# Designing a Helical Binder Against a Tryptophan Set Among Charges

A lone tryptophan gives this site its character: a broad aromatic surface on a helix otherwise crowded with charged side chains, mostly basic, with a few greasy residues between them. A binder here must cover the hydrophobic patch and also answer the charge around it. The target is a formylmethanofuran dehydrogenase subunit E domain-containing protein from Archaea, and the binder is a minibinder of 94 residues. Every structure and every binding result described below was computed; none was measured.

Target sequence: MKKRLENLSLDEAAKMHGHKGPWLVLGYKAGLRACELLEPDDEMSLYCIAYIPLKTPYTCTLDGIQASAHCTLGKMNIEVRNAKDHNNILFIFINRKTGKKLELRLKPEVAKWIEKMKRVSMREAAKRVEEERLCNLFEEKLYD

Starting binder sequence: SLFAKGLNGGFKGKVKALFEMMDIADEIVDSDIDDAENRARLRKILNQMQAIVDVIEDNGEDDDDDEDLKAQFRLAKDFVKAALKYLDKVEAAQ

In silico complex, binder last:
Amino acid sequence: MKKRLENLSLDEAAKMHGHKGPWLVLGYKAGLRACELLEPDDEMSLYCIAYIPLKTPYTCTLDGIQASAHCTLGKMNIEVRNAKDHNNILFIFINRKTGKKLELRLKPEVAKWIEKMKRVSMREAAKRVEEERLCNLFEEKLYD
Amino acid sequence: SLFAKGLNGGFKGKVKALFEMMDIADEIVDSDIDDAENRARLRKILNQMQAIVDVIEDNGEDDDDDEDLKAQFRLAKDFVKAALKYLDKVEAAQ
């Protein structure tokens, strides 16, 4: 019998991370989408490859992904690779048991908006990213 | 000017202008915001952006089939609102 995999809530992820920033929320939502589409049956099913600039704030997405998709450094099922800049942010999720793959590429205008919005209000940036539909944040490609 | 070009454009042109003006606003925010002249420049461009937002909404231009463009418009609108509140707080702290 297949058990549903539980994740941390966004509030729990923010407590672990230390604050609720828009990049944390972005990564959290990416991981939720991966769980929705790839349907992992345990905490070892998903593998994530994150292409991000190797600095804050972009690396904050990793805490979100770990919380929602169970792709963690401790289990070594998350891999971080350098992206040239915020225009090249890509999250790849693979269900290693089924072979299904999801690619989520951050839309460049969203990336730029997040940083500008943060400068005037981190809280509103995080709130808006949380409220926004995933299809308006990422270009999505699903592979069977 | 970006403001004049925005007002004369269609919905896509207006949204493009809003994003370009957002870049300028961000540069001012990232500069010496304790300088009163910079705060005046920021308020002017944010008011101009708000005017473009108002024209779009008053004319129903955001009732458009392009979902990406509508999402971009909402992002720009949210930025203007948040940036005006931010500027009010900075000015009150002077």

The tryptophan is the target's Trp113. Near it lie Val110, Lys116, Met117, Arg119 and Val120, with Glu124, Arg128, Glu132 and Asn136 further along. The binder met this surface with two helices. Helix 2 supplied Met22, Val29 and three acids, Asp23, Asp26 and Asp30. Helix 4 supplied Leu75, Phe79, Ala82 and Tyr86 as its mainly hydrophobic face, with Asp68, Gln72, Arg74 and Asp78 adding polar contacts. This starting design was the first incumbent, the design each change had to beat.

## Step 1: Leu75Phe/Ala82Leu

Both changes fell on helix 4. Leu75 lay against the target's Val110 and Trp113, and its backbone hydrogen-bonded to Trp113. Ala82 sat against Met117.

Applied to the incumbent, Leu75Phe/Ala82Leu was predicted to disfavor binding, so the incumbent stayed. Phe75 kept the old contacts and added Arg128 and Glu132, while Leu82 added Glu124. Elsewhere, Asp26 lost its salt bridge with Arg119, and Val29 and Phe79 both lost Val120. The added bulk may have disturbed the fit between the helices, though the pair does not show which residue was responsible.

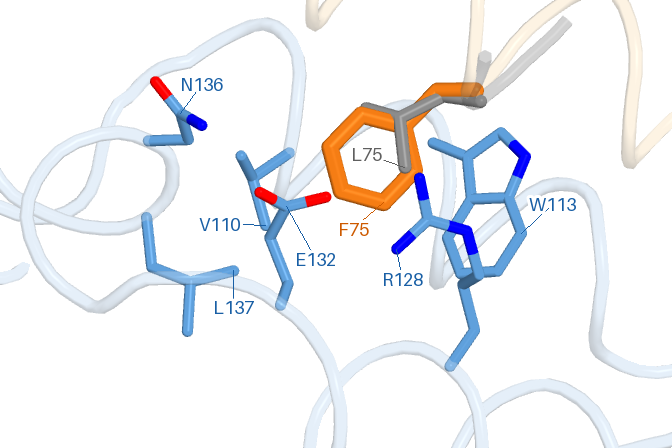
Close-up of Leu75Phe with target residues Val110, Trp113, Arg128 and Glu132; the old side chain is gray, the new one orange and the target's residues blue. The close-ups each come from a single predicted structure, whose polar contacts are dashed; a bond that most other predictions lack is treated as absent in the text.

## Step 2: Glu67Trp/Ala83Met

Glu67, near the start of helix 4, made only marginal contact with the target's Arg133 and Asn136. Ala83, further along the helix, just reached Val120.

As a result of Glu67Trp/Ala83Met, predicted affinity toward the target was lost, and by a wide margin. The incumbent was kept. Trp67 found no lasting contact. Met83 settled against Val120, but Val29 and Phe79 no longer touched that residue. One plausible reading is that Met83 displaced better-placed neighbors, although Trp67 may share the blame.

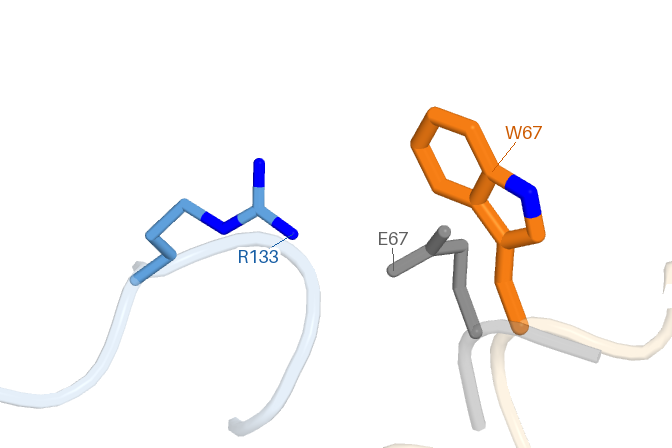
Close-up of Glu67Trp with target residue Arg133.

## Step 3: Asp26Glu/Leu75Arg

Asp26, on helix 2, touched Lys116 and Arg119 and formed a salt bridge with Arg119. Leu75 still covered Val110 and Trp113.

Asp26Glu/Leu75Arg on the binder: predicted binding far down vs. the incumbent, which remained in place. Glu26 paired with Lys116 instead of Arg119. Arg75 kept its backbone hydrogen bond and some contact with Trp113, and its side chain hydrogen-bonded to the backbone of Asn136, but Val110 was lost. Met22 also let go of Trp113, Val29 of Val120, and Gln72 no longer rested on Glu109. A charged side chain probably suits this greasy patch poorly, but the change at 26 cannot be excluded as a cause.

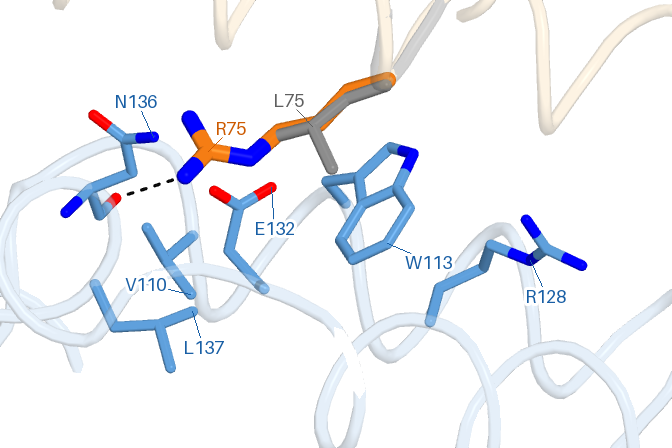
Close-up of Leu75Arg with target residues Val110, Trp113, Arg128, Glu132 and Asn136.

## Step 4: Glu67Ile/Gln72Phe

Glu67 had its marginal contacts with Arg133 and Asn136. Gln72, one helical turn before Leu75, rested on the target's Glu109 and hydrogen-bonded to it.

Glu67Ile/Gln72Phe — predicted call: no difference. The incumbent was retained. Ile67 only grazed Asn136, and Phe72 still lay against Glu109 but without the hydrogen bond. The contacts do not show why losing that bond cost nothing overall; opposing effects of the two changes may have canceled.

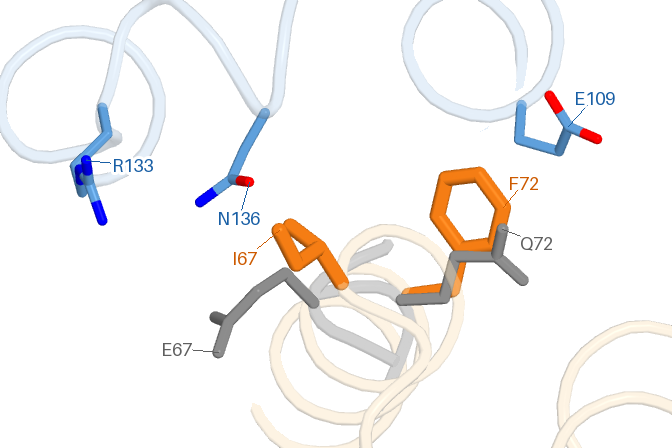
Close-up of Gln72Phe and Glu67Ile with target residues Glu109, Arg133 and Asn136.

## Step 5: Asp78Thr

Asp78 sat midway along helix 4 and formed a salt bridge with the target's Arg128.

Applied to the incumbent, Asp78Thr was predicted to be binding-neutral, and it was not carried forward. Thr78 gave up the salt bridge but lay against Trp113, Met117 and Arg128. On helix 2, Asp30 lost its salt bridge with Arg119. The new contacts around Thr78 may have paid for the lost charge pairing.

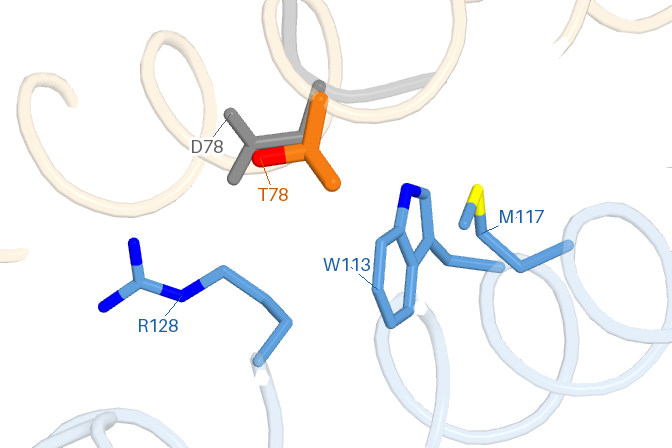
Close-up of Asp78Thr with target residues Trp113, Met117 and Arg128.

## Step 6: Ala71Asp

Ala71, on the early part of helix 4, rested against the target's Asn136.

As a result of Ala71Asp, predicted affinity toward the target was lost, and the incumbent stood. Asp71 kept the contact with Asn136 but brought its negative charge close to Glu132. Repulsion between the two acids is the likely reason.

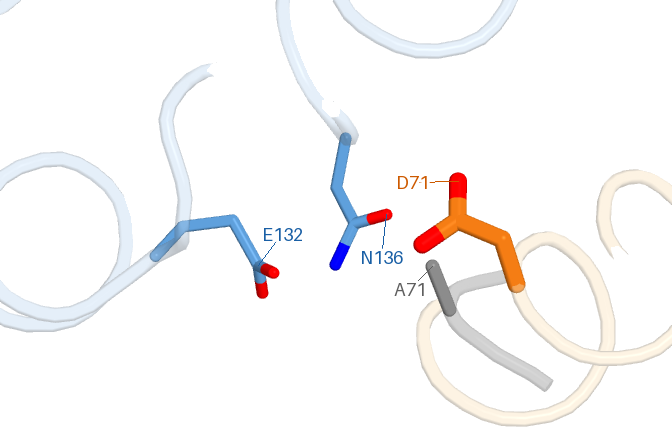
Close-up of Ala71Asp with target residues Glu132 and Asn136.

## Step 7: Phe79Met

Phe79 lay at the center of helix 4's contact face, touching the target's Lys116, Met117 and Val120.

Phe79Met on the binder: predicted binding down vs. the incumbent, which was kept. Met79 touched Trp113 and Lys116 but lost Met117 and Val120. The surroundings shifted too: Asp23 exchanged its salt bridge with Lys116 for one with Lys112, Asp26 paired with Lys116, Asp78 hydrogen-bonded to Trp113, and Met22 left Trp113. The flexible methionine probably could not replace the broad, flat ring.

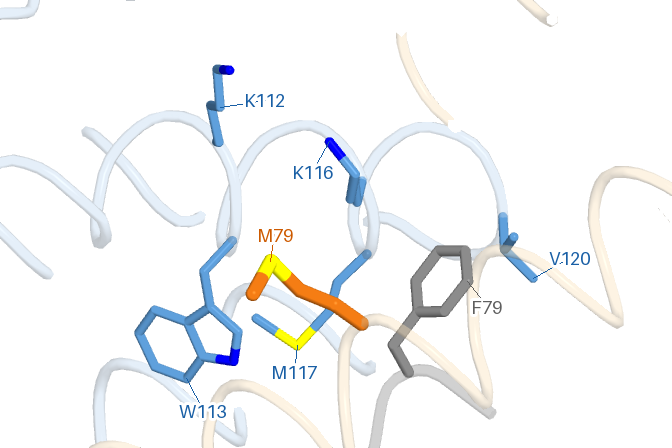
Close-up of Phe79Met with target residues Lys112, Trp113, Lys116, Met117 and Val120.

## Step 8: Phe79Tyr

The same Phe79 was changed again, from its position over Lys116, Met117 and Val120.

Phe79Tyr — predicted call: better. This design became the new incumbent. Tyr79 touched the same three residues. Asp30 lost its salt bridge with Arg119, while Arg74 no longer sat close to the like-charged Arg128. The listed contacts do not account for the gain; the added hydroxyl may simply suit a surface that mixes greasy and charged groups.

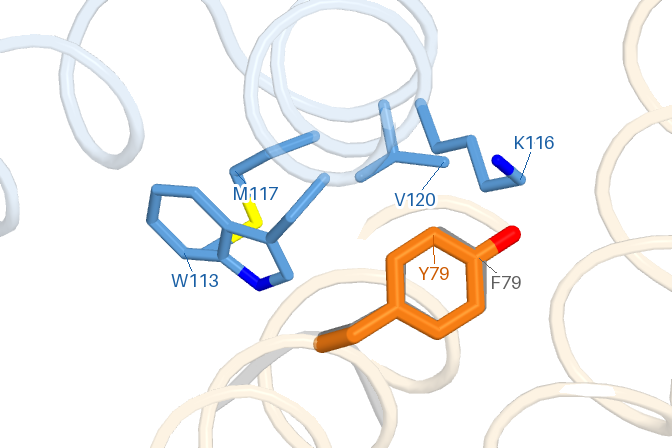
Close-up of Phe79Tyr with target residues Trp113, Lys116, Met117 and Val120.

## Step 9: Leu75Ser/Ala83Val

In the new incumbent, Leu75 touched Trp113 and kept its backbone hydrogen bond there. Ala83 had only a slight contact with Val120.

Applied to the incumbent, Leu75Ser/Ala83Val was predicted to disfavor binding strongly, and the incumbent was unchanged. The modelled complex was too uncertain for any new contacts to be read. Serine is small and polar, so it probably covered Trp113 poorly, but the contribution of Val83 remains unknown.

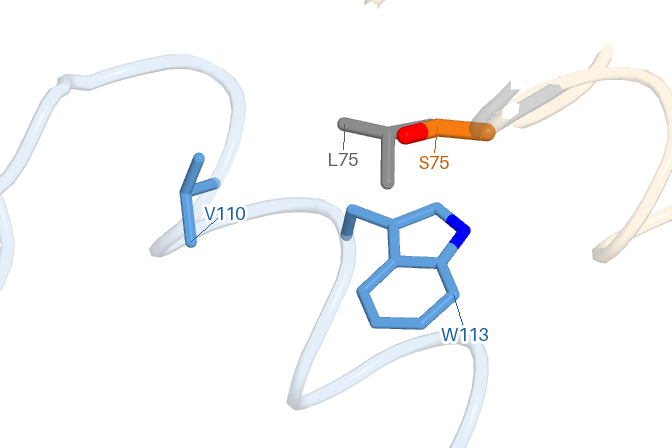
Close-up of Leu75Ser, laid onto the earlier design's pose, with target residues Val110 and Trp113.

## Step 10: Met22Lys

Met22, on helix 2, lay against the target's Trp113 and Lys116.

As a result of Met22Lys, predicted affinity toward the target was lost by a large margin. The incumbent held its place. No reliable placement emerged, so the contacts of Lys22 are unknown. A second positive charge beside Lys116 would be expected to repel it.

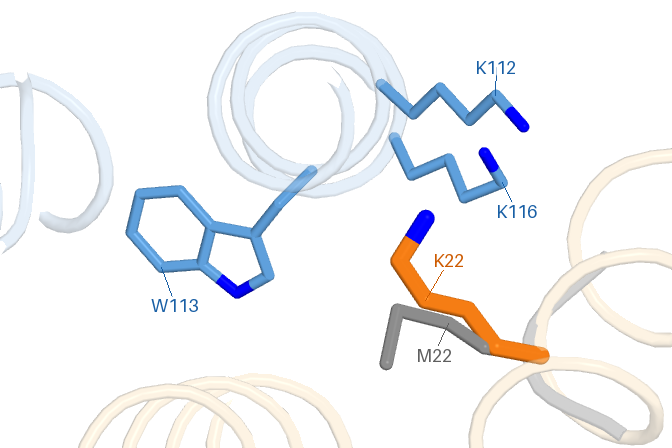
Close-up of Met22Lys, laid onto the earlier design's pose, with target residues Lys112, Trp113 and Lys116.

## Step 11: Asp26Asn/Asp78Ser

Asp26 touched Lys116 and formed a salt bridge with Arg119. Asp78 did both with Arg128, touching it and pairing with its charge.

Asp26Asn/Asp78Ser on the binder: predicted binding far down vs. the incumbent, which stayed. The side chain of Asn26 hydrogen-bonded to the backbone of Lys116, and Ser78 made only faint contact with Trp113, Met117 and Arg128. Asp30 regained its salt bridge with Arg119, but Arg74 again sat near Arg128. Removing two negative charges from a binder facing basic residues probably hurt, though the share of each change is unresolved.

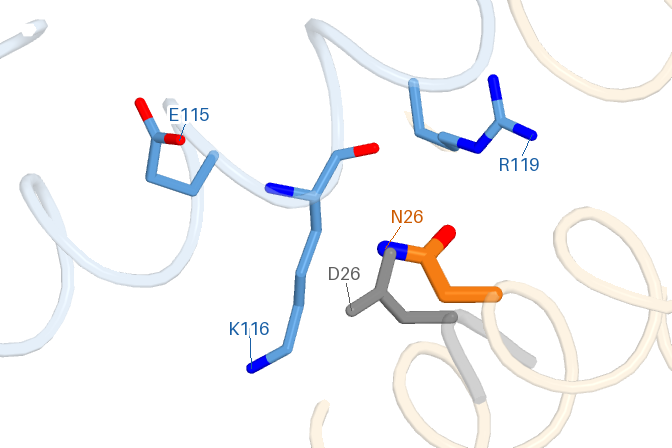
Close-up of Asp26Asn with target residues Glu115, Lys116 and Arg119.

## Step 12: Ala83Leu/Tyr86Phe

Ala83 barely reached Val120, while Tyr86, about a turn further along helix 4, rested firmly against the same residue.

Ala83Leu/Tyr86Phe — predicted call: far worse. The incumbent was not replaced. The model gave no trustworthy arrangement of the complex, so the contacts explain nothing here, and the two changes cannot be separated.

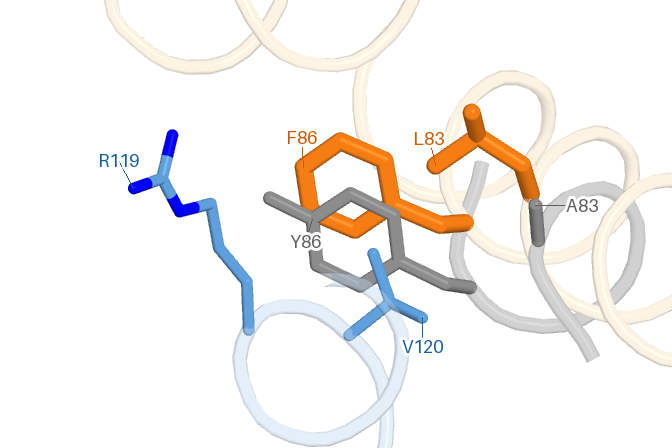
Close-up of Tyr86Phe and Ala83Leu with target residues Arg119 and Val120.

## Step 13: Tyr79Arg

Tyr79 covered the target's Lys116, Met117 and Val120.

Applied to the incumbent, Tyr79Arg was predicted to disfavor binding severely, and the incumbent remained. Again the binder could not be placed with confidence. Arginine put a positive charge where an aromatic ring had met Lys116, so repulsion is a likely cause.

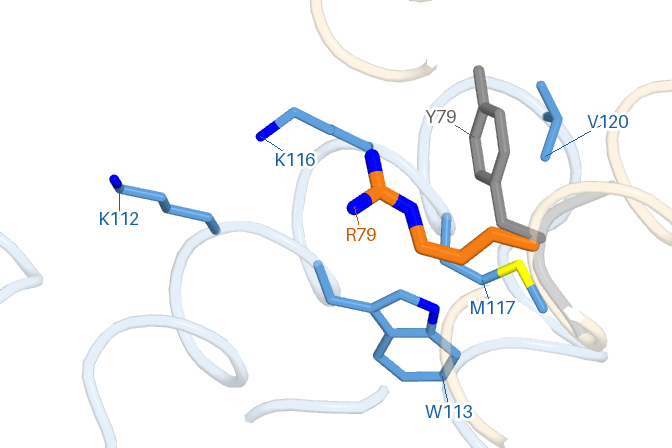
Close-up of Tyr79Arg, laid onto the earlier design's pose, with target residues Lys112, Trp113, Lys116, Met117 and Val120.

## Step 14: Ala82Leu

Ala82 touched Met117 from helix 4. Here its change to leucine was made alone.

As a result of Ala82Leu, predicted affinity toward the target was lost, again heavily, and the incumbent was kept. Leu82 still met Met117 and added Glu124. Phe19 gained Glu109 and Asp30 regained its salt bridge with Arg119. Against that, Val29 lost Val120, Gln72 its hydrogen bond to Glu109, and Arg74 its salt bridge with Glu132, leaving Arg74 close to Arg128. The larger side chain probably upset the close fit around it.

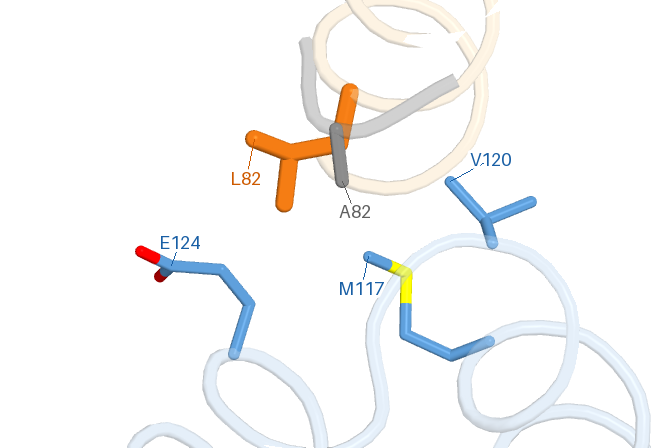
Close-up of Ala82Leu with target residues Met117, Val120 and Glu124.

## Step 15: Phe19Arg/Asp26Glu

Phe19, early in helix 2, had only a slight contact with the target's Glu109. Asp26 touched Lys116 and paired with Arg119.

Phe19Arg/Asp26Glu on the binder: predicted binding far down vs. the incumbent, which stayed. Arg19 made no lasting contact. Glu26 kept the salt bridge with Arg119 and touched both basic residues. Asp30 gained a salt bridge with Arg119 and Ala82 reached Glu124, but Asp23 lost its contact with Lys116 beyond their charge pairing, Asp30 its packing against Arg119, and Ala71 its contact with Asn136. These shifts do not clearly explain so large a drop.

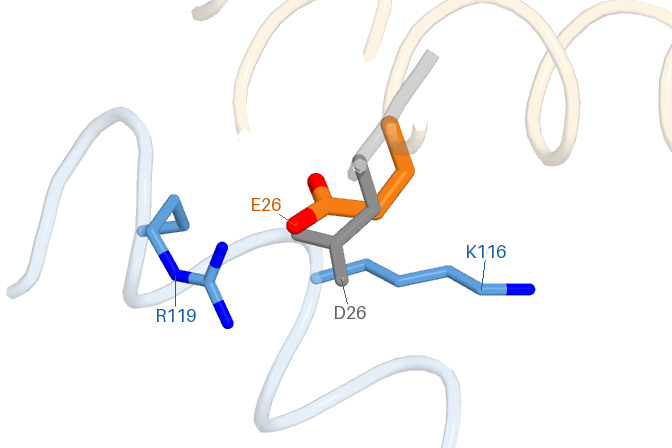
Close-up of Asp26Glu with target residues Lys116 and Arg119.

## Step 16: Asp62Asn/Leu75Met

Asp62 sat in a loop and made no lasting contact with the target. Leu75 touched Trp113 and hydrogen-bonded to it through its backbone.

Asp62Asn/Leu75Met — predicted call: better. The pair was carried forward as the new incumbent. Asn62 still made no contact. Met75 kept the backbone bond and lay against both Val110 and Trp113. Asp26 gained contact with Arg119, while Met22 lost Trp113 and Arg74 returned to Arg128's vicinity. Methionine's long, greasy side chain may suit this patch, but the pair does not isolate its effect.

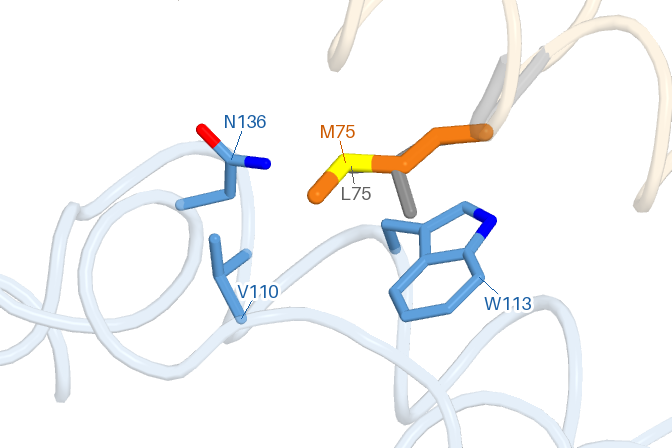
Close-up of Leu75Met with target residues Val110, Trp113 and Asn136.

## Step 17: Tyr79Gly

Tyr79 still covered Lys116, Met117 and Val120.

Applied to the incumbent, Tyr79Gly was predicted to disfavor binding by a large margin, and it was not carried forward. Gly79 only brushed Lys116. Phe19 gained Glu109, Asp23 moved its salt bridge from Lys116 to Lys112, and Asp26 paired with Lys116 but lost its packing there and at Arg119. Glycine has no side chain to cover the patch, which probably explains much of the loss.

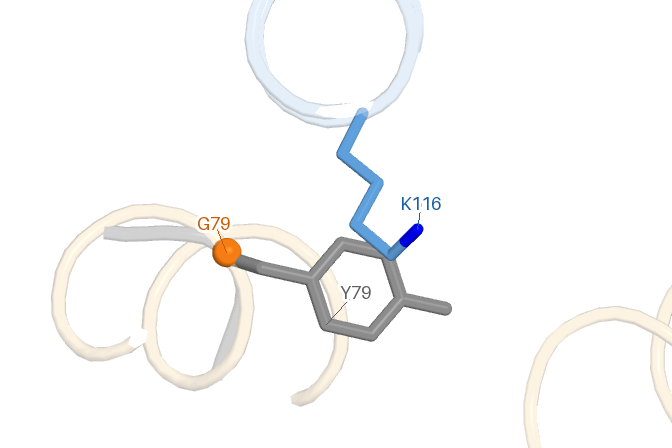
Close-up of Tyr79Gly, with the old binder laid onto the new pose, and target residue Lys116.

## The final design

The overall best was the incumbent from step 16. It differed from the start by Asp62Asn, Leu75Met and Phe79Tyr, and was predicted to bind better than the start.

Final binder sequence: SLFAKGLNGGFKGKVKALFEMMDIADEIVDSDIDDAENRARLRKILNQMQAIVDVIEDNGENDDDDEDLKAQFRMAKDYVKAALKYLDKVEAAQ

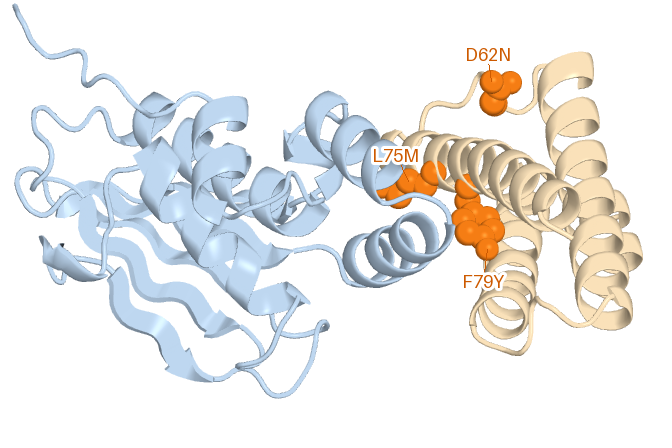
The whole final complex, with the target pale blue, the binder pale orange and the side chains that differ from the start shown as orange spheres.

## What this target wants from a binder

The clearest lesson concerns position 79, where every change was tried alone. The predictions favor an aromatic side chain over Lys116, Met117 and Val120, with tyrosine ahead of phenylalanine. Methionine was worse, and arginine and glycine were far worse.

At position 75, facing Val110 and Trp113, they favor a greasy, flexible side chain. Methionine appeared in a better pair, whereas phenylalanine, arginine and serine appeared in worse ones, so the ranking is suggestive rather than isolated. Position 82, against Met117, favors staying small, since leucine alone was strongly unfavorable. Alanine also looks the safer choice at 83, though its larger replacements were only ever tested in pairs.

Charge should answer charge. Met22 should not become lysine beside Lys116, and Ala71 should not become an acid beside Glu132. Aspartate at 26 is the cautious choice near Lys116 and Arg119, because both glutamate and asparagine occurred in far worse pairs. Position 78 was more forgiving: threonine matched aspartate near Arg128, while serine was tested only alongside another change. At the edge, isoleucine at 67 and phenylalanine at 72 were tolerated together. In short, the predictions favor a tyrosine-centered hydrophobic face, small residues where the helices sit close, and acids facing the target's basic side chains.